# A Nanobody Against a Bacterial Glutaredoxin Domain

Let's begin with the surface our nanobody covers: a patch on a bacterial glutaredoxin domain-containing protein where helices, loops and a bit of strand come together. It offers nonpolar side chains, exposed backbone and several positive charges.

Here is the target: MTVKVFALSTCPYCRMTRKYLDENAVAYDVVEVDLLEGQARTDAIDEVKRLSGGSSFPVVIIGDEVIVGFNKKRIKELLGL

And here is the starting nanobody: EVQLLESGGGEVQPGGSLRLSCAASGFTVSLRLMSWYRQAPGKQREWVSTIFPDGDTDYAESVKGRFTISRDNAKNTLYLQMSSLRAEDTAVYYCATDDEGSVTFDLLGPMDYWGQGTLVTVKP

Every structure and binding outcome you'll meet here is computed, not measured. Numbering runs sequentially along each chain, with no antibody scheme.

At the start, the binder's CDR3 lies along the target's loops, where its V103, F105 and L107 make backbone hydrogen bonds to target F70, F57 and S55, respectively. In CDR1, L33 rests on target P12 and Y13. CDR2 faces a helix, setting F52 against target M16 and its aspartates against target R15 and K19.

Each trial mutates the best binder so far, the incumbent, and is judged against it.

## 1. V103L

The predicted consequence of V103L is weakened binding. In CDR3, valine lies against target F70 and pairs with its backbone. With leucine, the binder cannot be placed reliably, so we can only suspect that the longer side chain crowds that pairing.

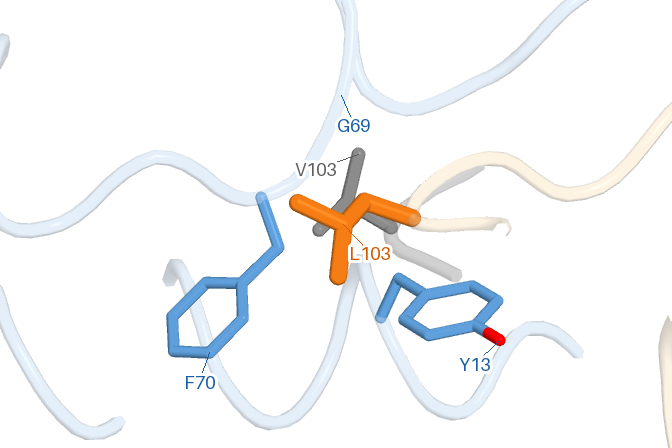
V103L beside target Y13, G69 and F70, with the old side chain gray, the new one orange and target residues blue. Throughout, dashed lines are the polar contacts of just the one model drawn; some don't hold up in repeat predictions, and the text doesn't count them.

## 2. S35K

The modelled interaction between the target and the S35K variant suffers. This CDR1 serine just grazes target P12, and lysine leaves us without a trustworthy complex. There may be no room here for a long, charged side chain.

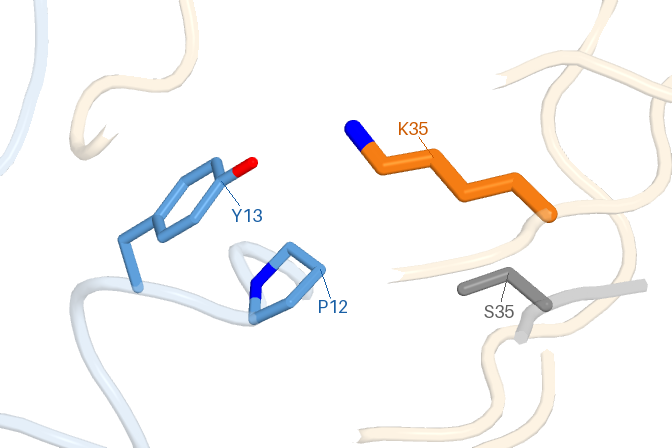
S35K near target P12 and Y13.

## 3. D58Y

With D58Y in place, predicted binding falls. The CDR2 aspartate leans on target R15 and forms a salt bridge with it, while the tyrosine variant finds no convincing position. The lost charge or the added bulk could be responsible.

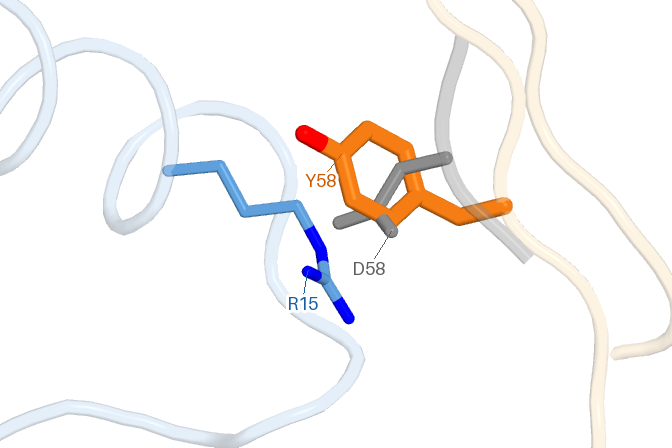
D58Y and target R15.

## 4. V103M

Given V103M, we would expect diminished binding. Valine's contacts with target F70 again give way to an uncertain placement. Methionine is more flexible than leucine, yet both lose, which suggests that length is the trouble.

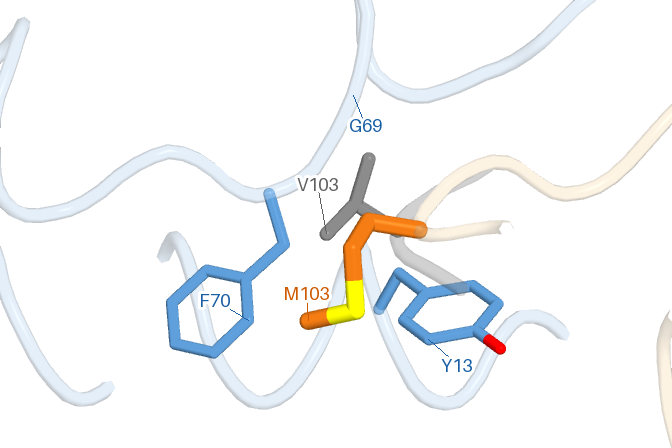
V103M alongside target Y13, G69 and F70.

## 5. F105M

The computed consequence of F105M is strengthened binding. In CDR3, phenylalanine spreads over target L8, T10, C11, P12 and Y13. Methionine keeps C11, Y13 and the backbone bond to target F57, while binder L107 lets go of target L8.

So the winner touches less, perhaps because a flexible chain settles in more easily than a rigid ring. F105M becomes the incumbent.

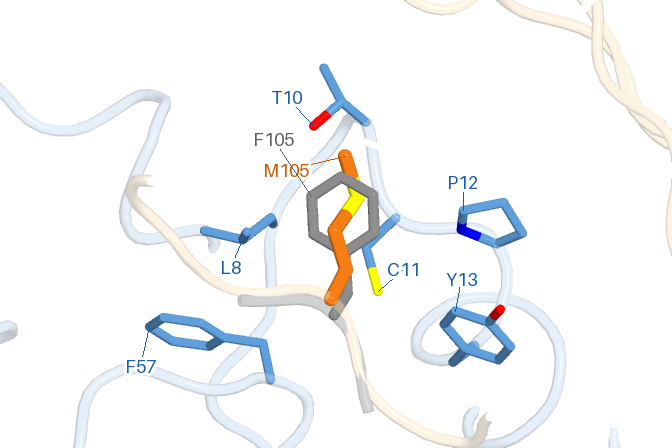
F105M among target L8, T10, C11, P12, Y13 and F57.

## 6. D106L

The interaction with the D106L variant is predicted to suffer. This CDR3 aspartate hydrogen-bonds to target S55, whereas leucine rests against target S56. Beside two serines, nonpolar contact seems a poor exchange for a hydrogen bond.

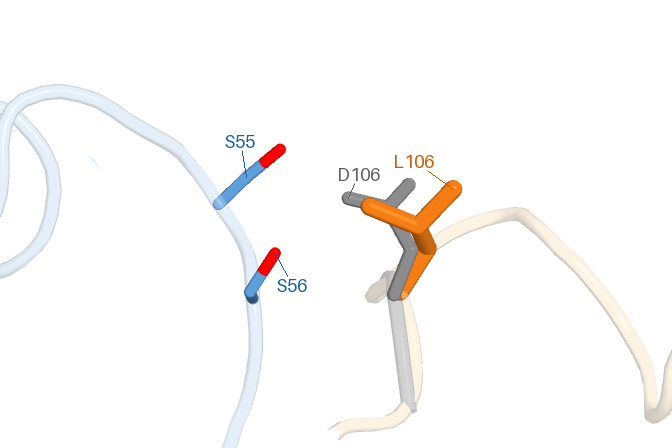
D106L next to target S55 and S56.

## 7. D98L

With D98L in place, modelled binding falls. Aspartate, also in CDR3, both touches and hydrogen-bonds to target Y13, and leucine only touches it. Binder S102 gains a backbone hydrogen bond to that tyrosine, but binder M105 trades it for target L8, and framework Y37 loses its bond to the backbone of target T10. The new contacts apparently don't repay the losses.

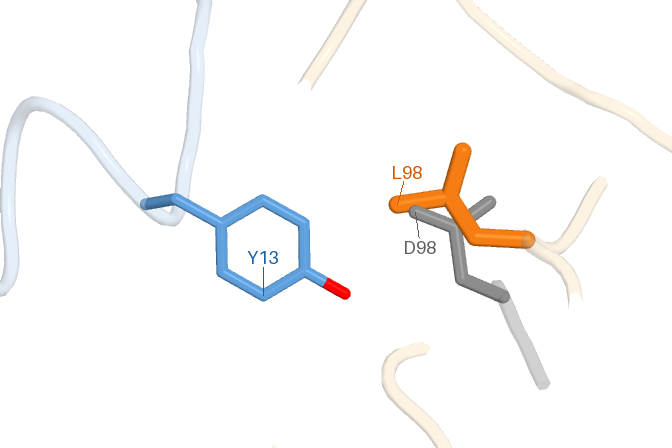
D98L and target Y13.

## 8. D98N

Given D98N, expected binding is essentially unaltered. Asparagine keeps the hydrogen bond to target Y13, although neither it nor binder S102 now presses against that residue. Set beside leucine, this suggests that the bond matters more than the charge. The incumbent keeps D98.

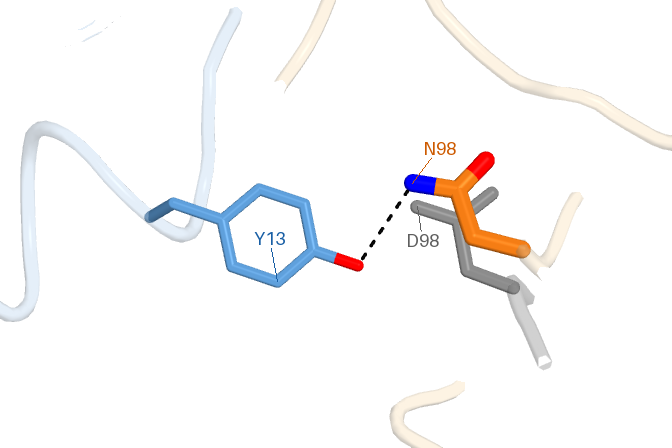
D98N beside target Y13.

## 9. D106V

For D106V, the predicted consequence is weaker binding. Valine gives up the hydrogen bond to target S55 and only brushes target L8, S55 and S56, while binder L107 comes away from target F57. Both nonpolar replacements point to the value of a polar partner for that serine.

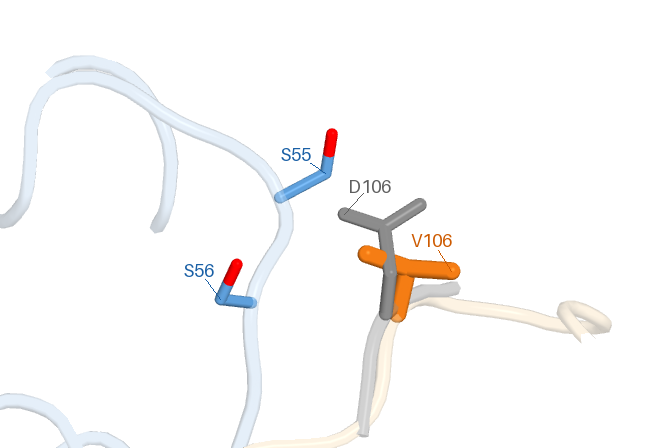
D106V near target S55 and S56.

## 10. D112K

The computed interaction between the target and the D112K variant benefits. Neither residue at this CDR3 position makes a lasting contact with the target, so the contacts don't explain it. Reversing the charge might affect the loop's shape. We carry D112K forward, and the incumbent is now F105M/D112K.

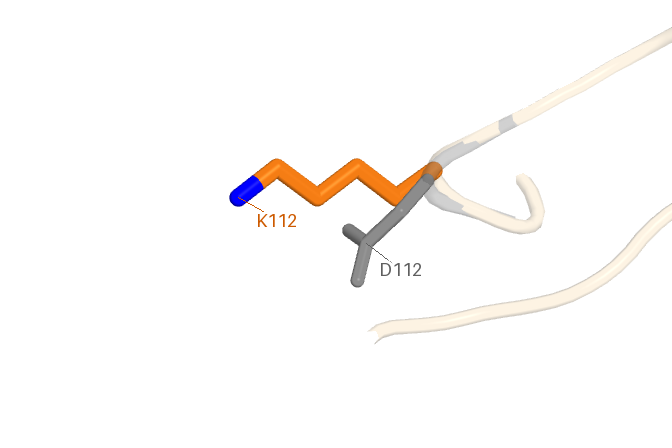
D112K, with no target residue close enough to draw.

## 11. S35G

With S35G in place, predicted binding falls sharply. Serine's light touch on target P12 disappears. Binder T50 also leaves that proline as binder M105 meets it, and framework Y37 loses its hydrogen bond to target T10. Since lysine loses too, serine may be just the size to support its neighbours.

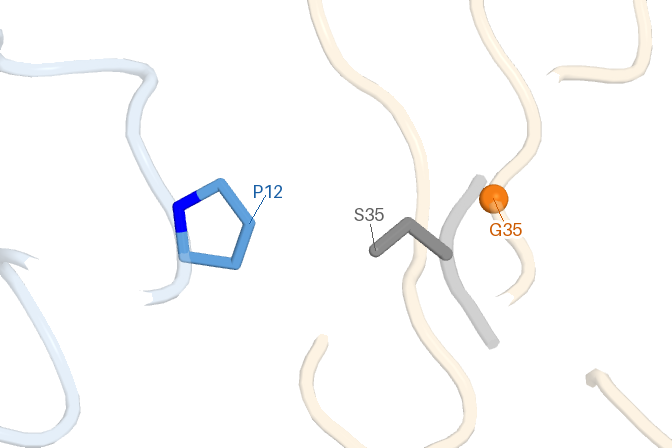
S35G and target P12.

## 12. T104S

Given T104S, we would expect greatly diminished binding. In CDR3, threonine nestles against target S56 and V68, while the serine variant yields no dependable structure of the complex. Only a methyl group is gone, so it plausibly fills a gap or steadies the loop.

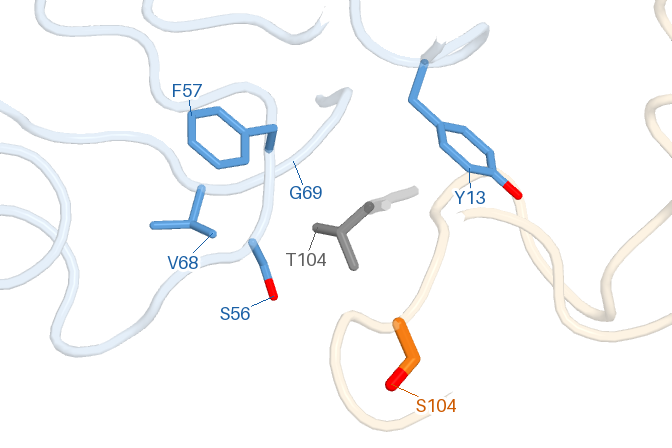
T104S laid onto the earlier design's pose, with target Y13, S56, F57, V68 and G69.

## 13. M105V

The modelled consequence of M105V is roughly preserved binding. Valine retains the contacts with target C11 and Y13 and the backbone bond to target F57. Nearby, binder T104 reaches F57, and binder S102 swaps packing on Y13 for a backbone hydrogen bond. Either nonpolar residue smaller than phenylalanine seems to serve, and the incumbent keeps M105.

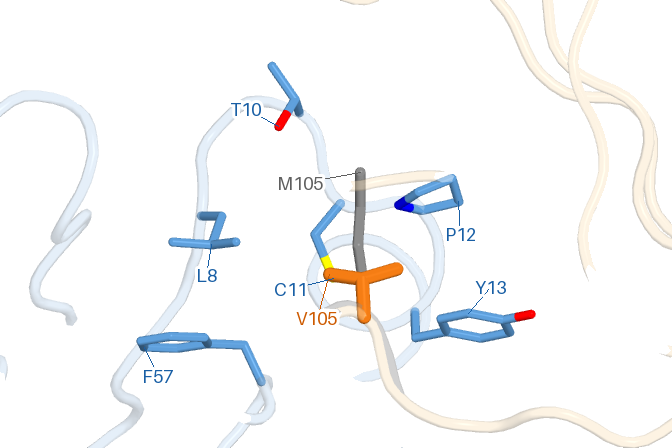
M105V among target L8, T10, C11, P12, Y13 and F57.

## 14. V103T

The predicted interaction with the V103T variant is largely unaffected. Threonine holds both contacts with target F70 and also meets target G69. Unlike leucine and methionine, it shares valine's short, beta-branched shape, which appears to matter more than polarity. V103 stays.

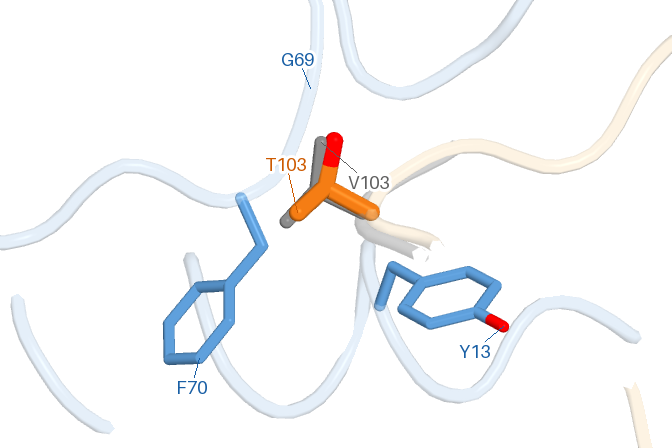
V103T beside target Y13, G69 and F70.

## 15. T50I

With T50I in place, computed binding drops steeply. Both residues at this CDR2 position sit against target P12, and binder M105 now touches it too. The contacts don't explain so large a loss, though the bulkier isoleucine may crowd the proline.

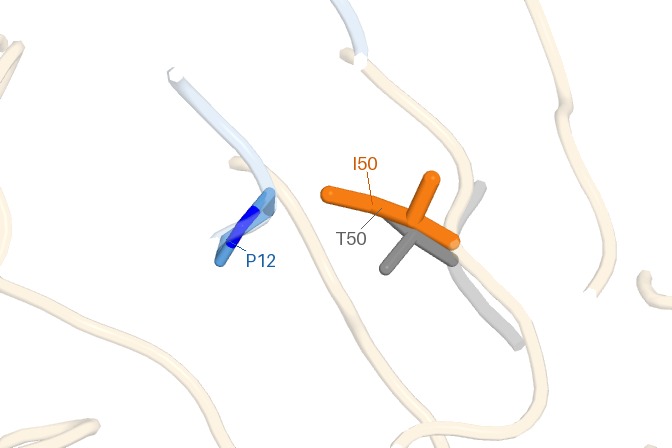
T50I next to target P12.

## 16. F52L

Given F52L, we would expect greatly improved binding. Phenylalanine contacts target M16, whereas leucine reaches both M16 and target F70. Around it in CDR2, T50 and D56 gain contact with that methionine, D54 gains a salt bridge to target K72, and D58 loses its bridge to target R15. The smaller side chain may let the whole loop settle closer. F52L joins the incumbent.

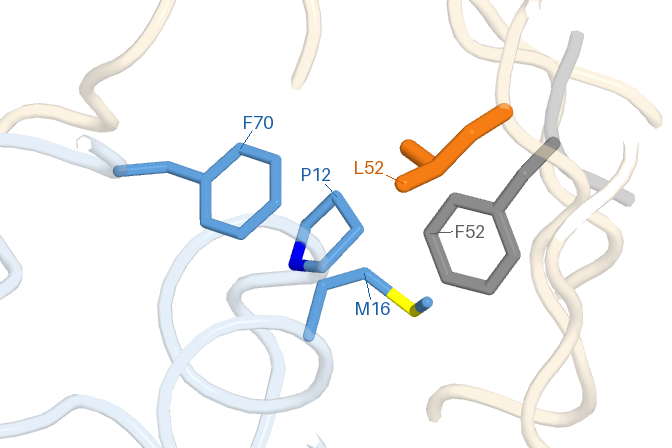
F52L among target P12, M16 and F70.

## What this target wants

Our best design overall is F52L/F105M/D112K. It is predicted to bind far better than the start, and its interface is modelled with confidence.

Here is its sequence: EVQLLESGGGEVQPGGSLRLSCAASGFTVSLRLMSWYRQAPGKQREWVSTILPDGDTDYAESVKGRFTISRDNAKNTLYLQMSSLRAEDTAVYYCATDDEGSVTMDLLGPMKYWGQGTLVTVKP

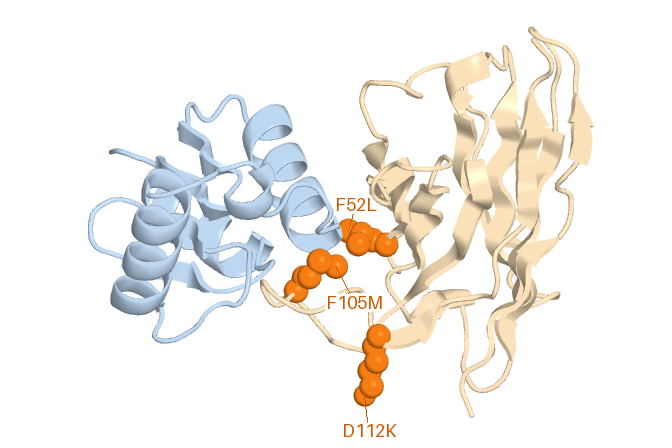
The whole final complex, with the target pale blue, the binder pale orange and the side chains changed by F52L/F105M/D112K as orange spheres.

So what should you take away? The predictions favor a CDR3 whose positions 103, 105 and 107 pair with the backbone of target F70, F57 and S55. Along that stretch, they prefer valine or threonine at 103, threonine over serine at 104, and methionine or valine over phenylalanine at 105. They also favor hydrogen-bonding side chains: aspartate or asparagine at 98 for target Y13, and aspartate at 106 for target S55.

On the helical side, they favor the binder's small, polar S35 and T50 around target P12, leucine at 52 against target M16 and F70, and CDR2 aspartates facing target K19 and K72. Lysine at binder position 112 helps for reasons we can't see.

And what should you avoid? The predictions argue against longer side chains at 103, nonpolar replacements at 98 or 106, tyrosine at 58 and lysine at 35. Above all, be careful with modest changes in size, because S35G, T50I and T104S carry the largest predicted costs.